The starting design was an antibody Fv set against an MBL fold metallo-hydrolase from Dyadobacter, possibly a single domain of that protein. Its light chain lay across a largely hydrophobic face of strands, while its heavy chain held a neighboring loop. All structures and outcomes described here were predicted by a model, and none came from experiment.

Target: MKIQQFEDKYLAHYSYAILSECESKMVLIDPARNSEPYYAFAKEHQAQIIAVIETHSHADFVSSHLEIAQTTGAAIYAEKR

Starting design: VH: EVQLVESGGGLVQPGGSLRLSCAASGFTLSNYTTSWVRQAPGKGLEWVATIKAKSDSTYYLDSVKGRFTISRDSSKNTLYLQMNSLRAEDTAVYYCAPEDDFNFFYWGQGTLVTVSS VL: DIQMTQSPSSLSASVGDRVTITCKASQNIIVLVAWYQQKPGKAPKTLIYLALMLETGVPSRFSGSGSGTDFTLTISSLQPEDFATYFCLQIVQYPWTFGQGTKVEIK

Co-folded model of the target and the binder:
Amino acid sequence: MKIQQFEDKYLAHYSYAILSECESKMVLIDPARNSEPYYAFAKEHQAQIIAVIETHSHADFVSSHLEIAQTTGAAIYAEKR
Amino acid sequence: EVQLVESGGGLVQPGGSLRLSCAASGFTLSNYTTSWVRQAPGKGLEWVATIKAKSDSTYYLDSVKGRFTISRDSSKNTLYLQMNSLRAEDTAVYYCAPEDDFNFFYWGQGTLVTVSS
Amino acid sequence: DIQMTQSPSSLSASVGDRVTITCKASQNIIVLVAWYQQKPGKAPKTLIYLALMLETGVPSRFSGSGSGTDFTLTISSLQPEDFATYFCLQIVQYPWTFGQGTKVEIK
């Protein structure tokens, strides 16, 4: 299993891509508004994005989770209050 | 249909040796990173050793390093744990657990190792 | 090494109750935690992985939550078959470490 951190240096925002042990599946954690780095990383590893996990409330930033779900078929997981 | 059968447990004196086997059917075991996890009677779970599917890299709990060796034989679809210099604290049920993607997708029934004088 | 501190050590509850079990990591593990159920005399069974993803075939009354250091397993309506011991596991780095376990007893 591999963990790739992505930093938005202007917003101090971190997102993560977690590759499965066989690197065929990927889960995204708190993806930023621009989804292109995640698609590029998935393509590089020939991995399918299967889920997006949101660990933060949406109040302070815009996430690409809905676009990613629509594009890839990934499930969205978010904490409820 | 997936099956994992652990064997090779038994009663052994301190300083003795045992080799545990984990025979798989219904899937190719060498395609999966696989671990040994043990549980002392009435106690919690403890990770012991892992062998990686792709790299064949091995990882060990510090207290078993140098005494235990994890290995596999792809022709027999079997994982092994060679246990040398056994101690009383090694007494446990030993489980074989392959992982798929993000978790252990199957656990065997376990085999009991008792280390006693 | 990452220490996983699980609480409570045991609890008693009635059928239909909501049960909450917590696990605290000694450092940030993002969502890299799994939850296992073990019935007496049986091997462990995976319930939840990556903090909140339900394993195939696991009843929907089980759910996981949390990120960072604090994680929770919830059983929304306890059933007689849920009498078991529950363990969390961190999978960030070797040695992989389990919580101490939570024994759930039915009143």

Binder residues carry H: or L: for the heavy or light chain, target residues have no prefix, and numbering is sequential along each chain.

At the loop, E21 formed a hydrogen bond with H:T33, a salt bridge with H:K52 and a backbone hydrogen bond with H:D101, which also paired with K25. H:F102 reached from there to the strands, where aliphatic light-chain residues covered I3, Y16, I18, V27, I29, I53 and Y77. Each round altered the template, meaning the best design so far, and was judged against it.

## Round 1

H:K54→F + H:E99→N + H:D101→M removed three charges. The lysine had hydrogen-bonded to the C22 backbone, the glutamate had sat near E21, and the aspartate had held S20, E21 and K25. Computed binding went down. The phenylalanine rested against C22 and the methionine against S20, but the polar bonds were gone, which probably outweighed any relief of repulsion at E21.

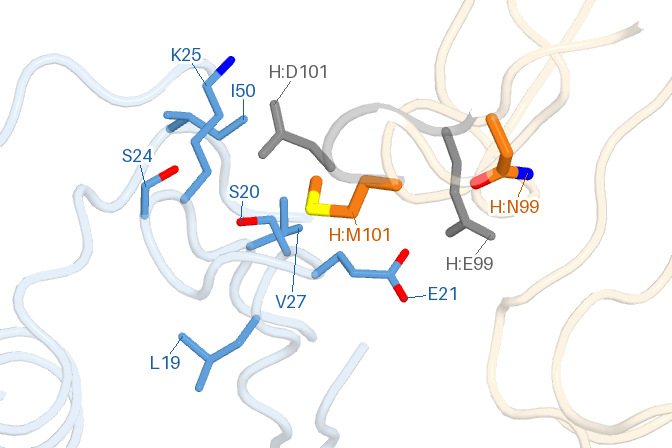
H:D101→M and H:E99→N are shown near S20, E21 and K25, with old side chains gray, new ones orange and target residues blue. Only one of the repeated predictions is pictured each time, with dashes for its possible hydrogen bonds; the text counts only contacts that most of the models share.

## Round 2

L:I30→L + L:L32→Y + L:L50→N altered residues that had covered, respectively, Y16 and I29; M1, I3 and I18; and V27. The result was a fall in computed binding. L:L30 lost I29, L:Y32 lost M1, and L:N50 only grazed the strands. The heavy chain gained contacts nearby, but H:T33 and H:K52 released E21, suggesting that a poorer hydrophobic fit had shifted the whole binder.

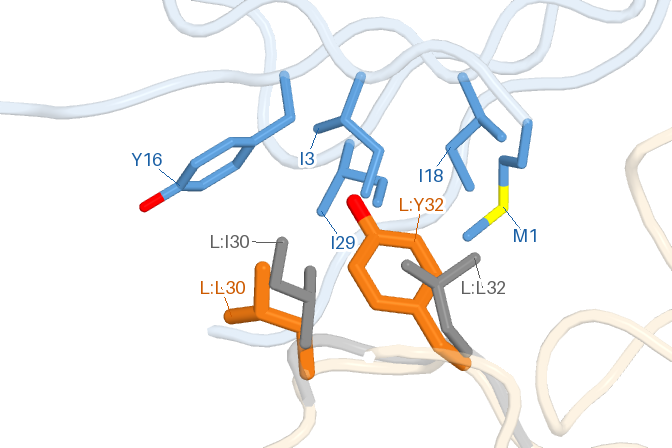
L:L32→Y and L:I30→L appear beside M1, I3, Y16, I18 and I29.

## Round 3

In H:T33→N + H:E99→Q + H:F102→V, the first two positions faced E21, and the phenylalanine had spanned M1, I18, L19, S20 and V27. Computed binding dropped. H:N33 still hydrogen-bonded to E21, but neither H:Q99 nor H:V102 found a lasting partner. Valine was probably too short to replace the ring.

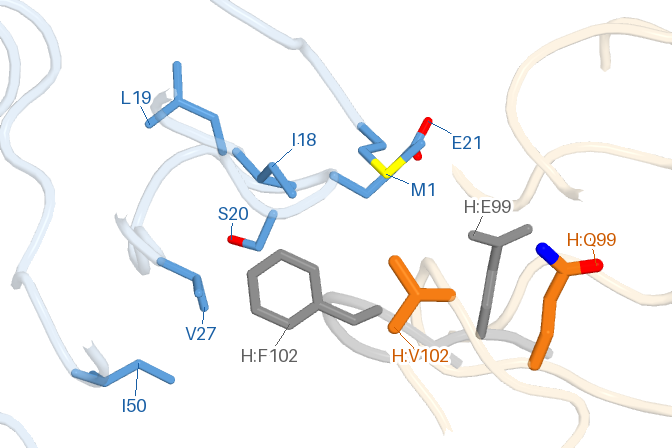
H:F102→V and H:E99→Q are drawn with M1, I18, E21 and V27.

## Round 4

H:D100→R + L:L52→V reversed a charge that had no stable target contact and shortened a leucine lying on I53 and Y77. Computed binding went up, and this became the template. The arginine also stayed free and the valine kept both partners, while the H:K54 hydrogen bond and the packing of H:D101 against S20 lapsed. These contacts did not explain the gain.

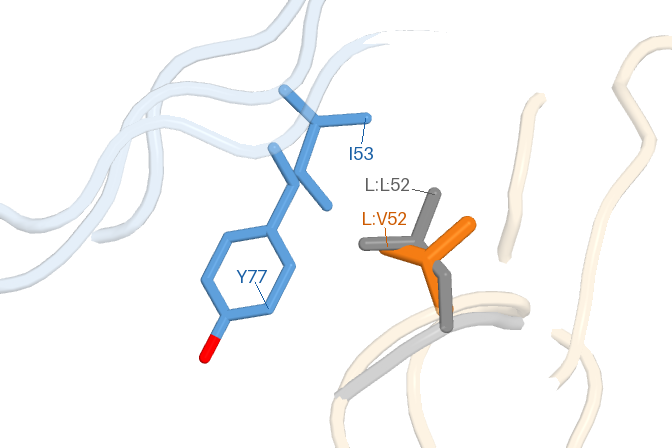
L:L52→V is shown against I53 and Y77.

## Round 5

H:S55→D + L:M53→I replaced a serine without a steady partner and a methionine touching A51, I53 and Y77. Computed binding held about level, so the template stayed. H:D55 remained unengaged and L:I53 reached only Y77, which suggested that the methionine's longer reach was dispensable.

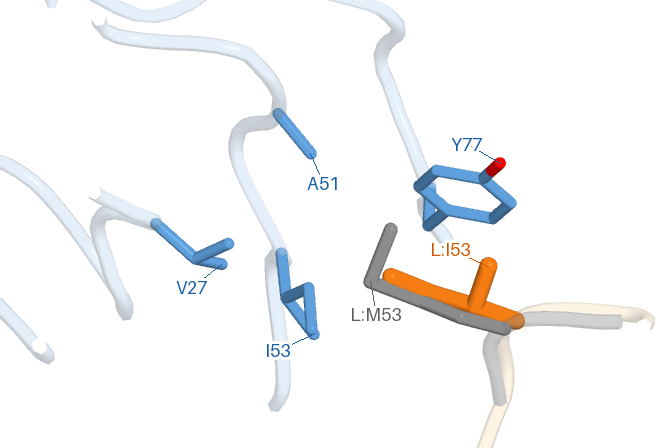
L:M53→I appears with V27, A51, I53 and Y77.

## Round 6

H:E99→Y + L:I30→W + L:M53→I combined the same methionine change with aromatics in place of the glutamate near E21 and the isoleucine on Y16. There was little difference in computed binding, and nothing was carried forward. The tyrosine brushed E21, the tryptophan covered I3 and Y16, and L:I53 again kept only Y77. Small gains and losses may have cancelled.

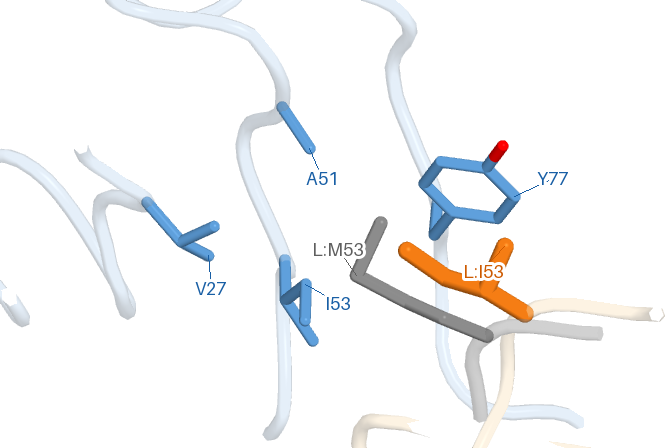
L:M53→I is drawn beside V27, A51, I53 and Y77.

## Round 7

H:K54→G + L:V52→N took away a lysine resting on C22 and a valine touching I53 and Y77. Computed binding went down sharply. The glycine made no lasting contact, and the asparagine retained only Y77. Lost packing at either site could have been responsible, as could a more flexible heavy-chain loop.

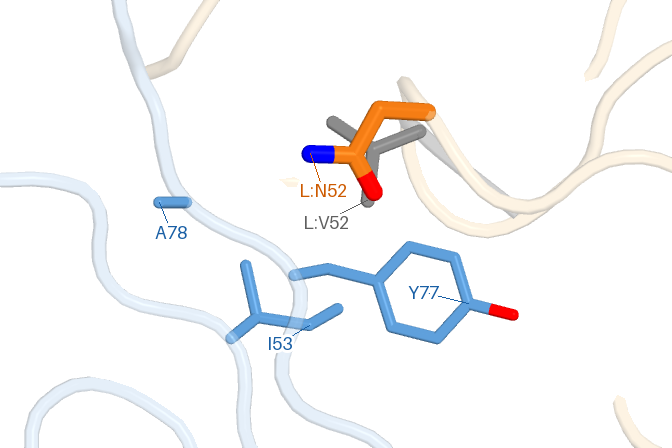
L:V52→N is shown near I53, Y77 and A78.

## Round 8

H:K54→H + L:I30→P exchanged the same lysine at C22 along with the isoleucine on Y16. A large fall in computed binding followed. Neither replacement held on to the target. Histidine lacks lysine's flexible reach, and proline may have distorted CDR-L1, but their effects could not be separated.

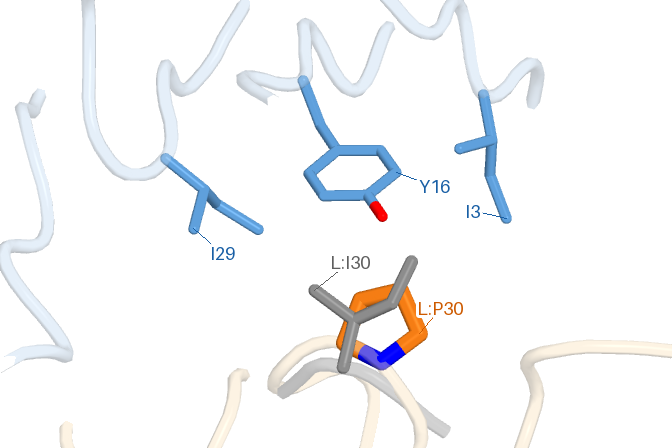
L:I30→P appears beside I3, Y16 and I29.

## Round 9

H:E99→I + L:M53→I + L:V92→F involved the glutamate near E21, the methionine over A51, I53 and Y77, and a valine just skimming I3. Computed binding rose, and all three changes entered the template. H:I99 now lay against E21 and L:F92 against I3, while L:I53 kept Y77. Since L:M53→I had twice appeared without a gain, the likelier causes were fuller coverage of I3 and packing in place of a like charge.

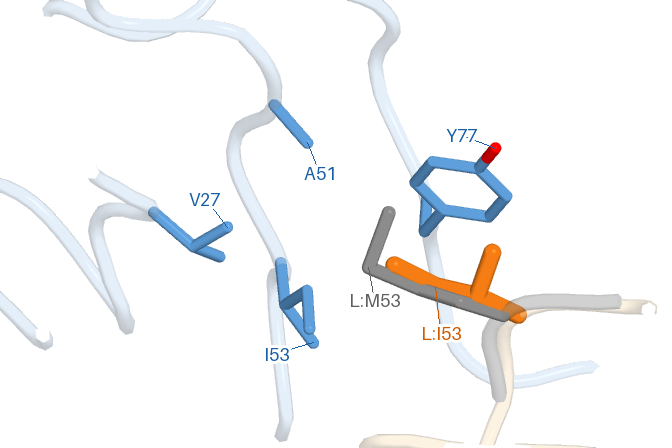
L:M53→I is shown among V27, A51, I53 and Y77.

## Round 10

H:D101→S + H:F102→P + L:L50→V replaced the aspartate paired with K25, the ring reaching from M1 to V27, and a leucine on V27. Computed binding fell steeply. The binder could no longer be placed reliably, so its new contacts were unknown. Removing the salt bridge and the ring together plausibly unseated CDR-H3.

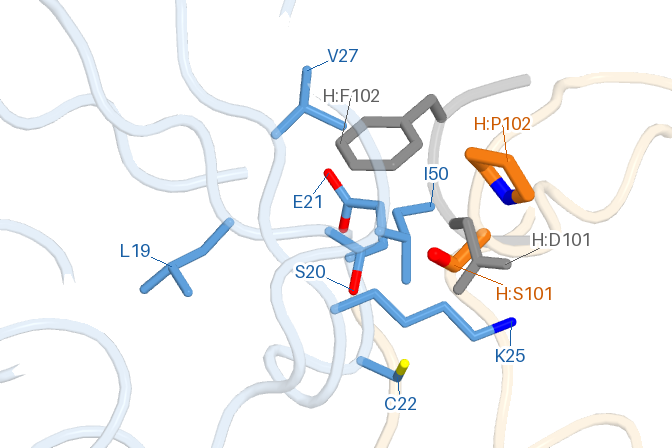
H:F102→P and H:D101→S are laid onto the template's pose near S20, E21, K25 and V27.

## Round 11

H:L29→I + H:D56→G concerned two residues with no persistent hold on the target. Computed binding was essentially unchanged, and the template was retained. The replacements made no steady contact either, consistent with positions outside the working interface.

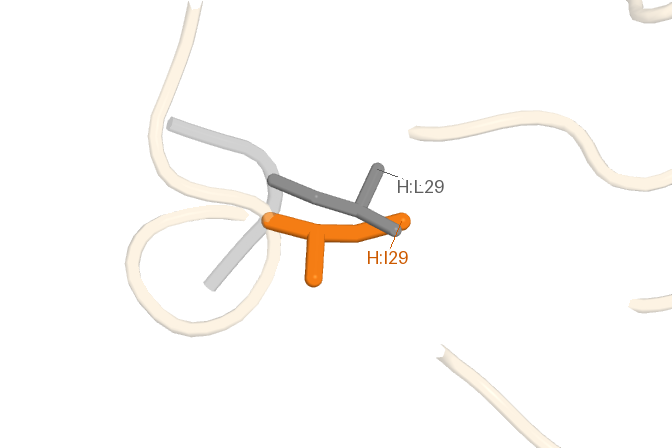
H:L29→I is shown with no target residue close enough to draw.

## Round 12

H:D101→G + H:F102→N removed the aspartate that paired with K25 and the ring that covered M1, I18 and V27. This sent computed binding far down, and no dependable pose emerged. With the light chain untouched, the loss pointed to this CDR-H3 pair as an anchor, without revealing each residue's share.

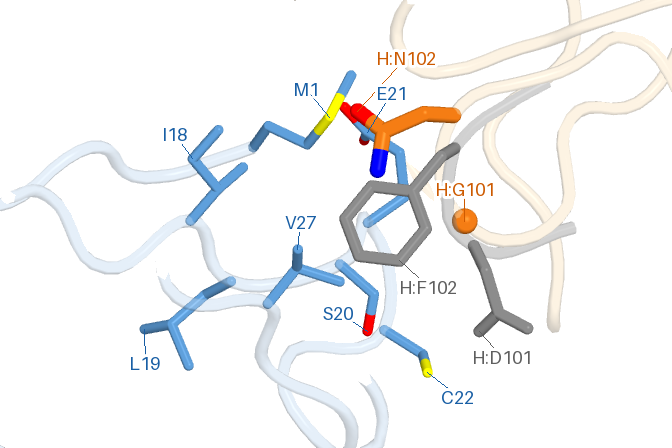
H:F102→N and H:D101→G are overlaid on the template's pose beside M1, I18, E21 and V27.

## Round 13

L:I30→P + L:L50→Y changed the isoleucine on Y16 and I29 and the leucine on V27. Computed binding went down by a wide margin. The pose was too uncertain to supply an explanation, although proline at L:30 had now accompanied two large losses, and tyrosine may have crowded the strands.

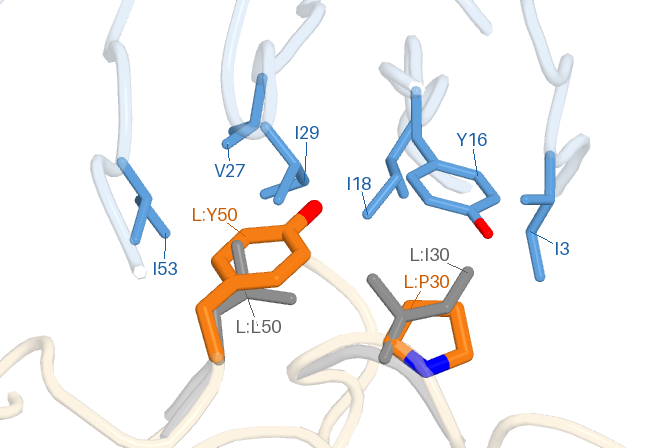
L:L50→Y and L:I30→P are drawn with Y16, I18, V27 and I29.

## Round 14

H:A53→M + H:N103→T + L:I91→L altered two residues lacking stable contacts and an isoleucine on M1. Computed binding went up, making this the new template. H:M53 reached E21 and C22, and H:K54 regained its hydrogen bond to the C22 backbone, though H:D101 stopped packing against S20. H:T103 stayed free and L:L91 kept M1. The methionine's added surface was a plausible cause, but it was never tested alone.

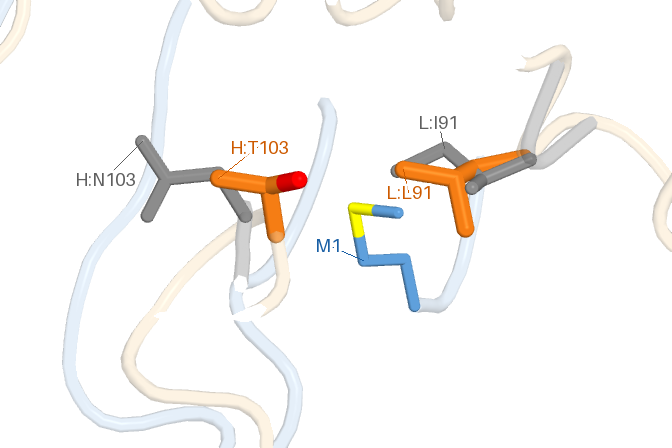
L:I91→L and H:N103→T appear with M1.

## Round 15

H:D101→N + L:L32→Y + L:I53→M replaced the charged partner of K25, the leucine over M1, I3 and I18, and the isoleucine on Y77. Computed binding declined. H:N101 preserved the backbone bond to E21 but not the salt bridge. The tyrosine kept the leucine's partners and the methionine reached further, yet L:I30 lost I29, L:V31 lost I53, and H:K54 lost its hydrogen bond. The missing charge or the tyrosine's bulk may have been to blame.

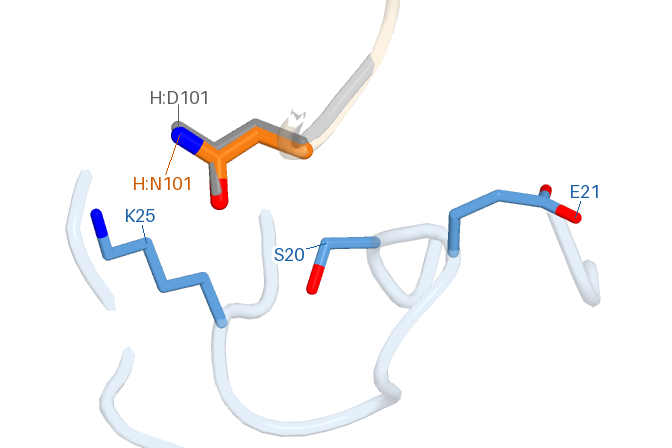
H:D101→N is shown beside S20, E21 and K25.

## Round 16

H:F102→L + L:L32→Y + L:L91→Y reshaped a cluster around M1, whose first two members also shared I18. The drop in computed binding was large. All three still touched M1, but H:L102 no longer reached L19, K25 or V27, and L:Y32 lost I3. New rings on the light chain apparently could not substitute for the one removed from CDR-H3.

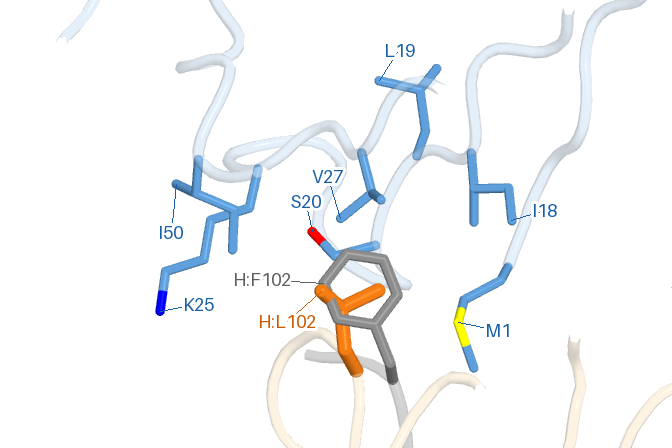
H:F102→L is drawn with M1, I18, L19, S20, K25 and V27.

## Round 17

H:D101→S + H:F102→M exchanged the aspartate holding E21 and K25 and the ring lying between M1 and V27. Computed binding went down heavily. Methionine retained most of the ring's partners, but serine bonded to E23 instead, and H:T33 and H:K52 let go of E21. Hydrophobic coverage seemed insufficient once the polar grip on the loop had slipped.

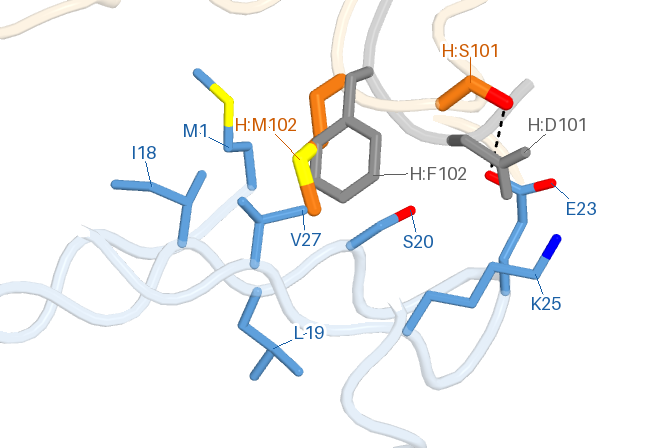
H:F102→M and H:D101→S appear near I18, S20, E23, K25 and V27.

## The resulting design

The best design was the template from round 14, with a confidently modelled interface and computed binding far above that of the starting design. It carried H:A53→M + H:E99→I + H:D100→R + H:N103→T + L:L52→V + L:M53→I + L:I91→L + L:V92→F.

Final design: VH: EVQLVESGGGLVQPGGSLRLSCAASGFTLSNYTTSWVRQAPGKGLEWVATIKMKSDSTYYLDSVKGRFTISRDSSKNTLYLQMNSLRAEDTAVYYCAPIRDFTFFYWGQGTLVTVSS VL: DIQMTQSPSSLSASVGDRVTITCKASQNIIVLVAWYQQKPGKAPKTLIYLAVILETGVPSRFSGSGSGTDFTLTISSLQPEDFATYFCLQLFQYPWTFGQGTKVEIK

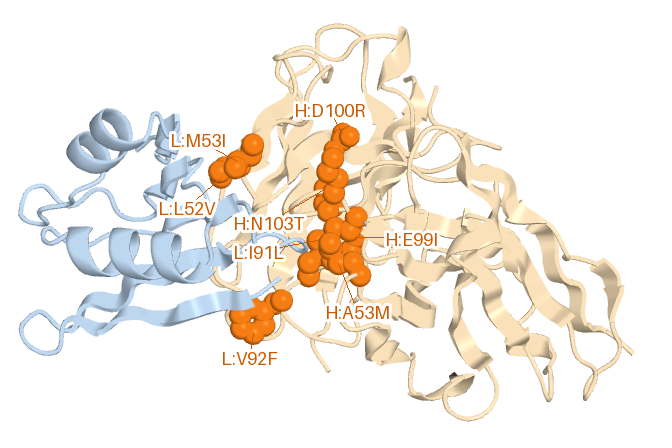
The whole final complex is shown with the target pale blue, the binder pale orange and side chains that differ from the start as orange spheres.

The predictions favored a polar grip on the target's loop beside a hydrophobic cover for its strands. At the center were an aspartate at H:101, paired with K25, and a phenylalanine at H:102, spread from M1 and I18 to V27. Every round that replaced either lowered computed binding, although neither was changed alone. Around E21, the favored arrangement was a hydrogen-bonding residue at H:33, a positive charge at H:52 and nonpolar side chains at H:53 and H:99, with lysine at H:54 reaching C22.

Across the strands, the predictions favored aliphatic residues at L:30, L:31, L:32, L:50 and L:52, with leucine at L:91 against M1 and phenylalanine at L:92 against I3. More contact was not always better, as methionine at L:53 showed no clear advantage over isoleucine. The changes to avoid, each seen only in combination, were proline at L:30, tyrosine at L:32, asparagine at L:50 or L:52, loss of the lysine at H:54, and above all removal of the CDR-H3 aspartate and phenylalanine together.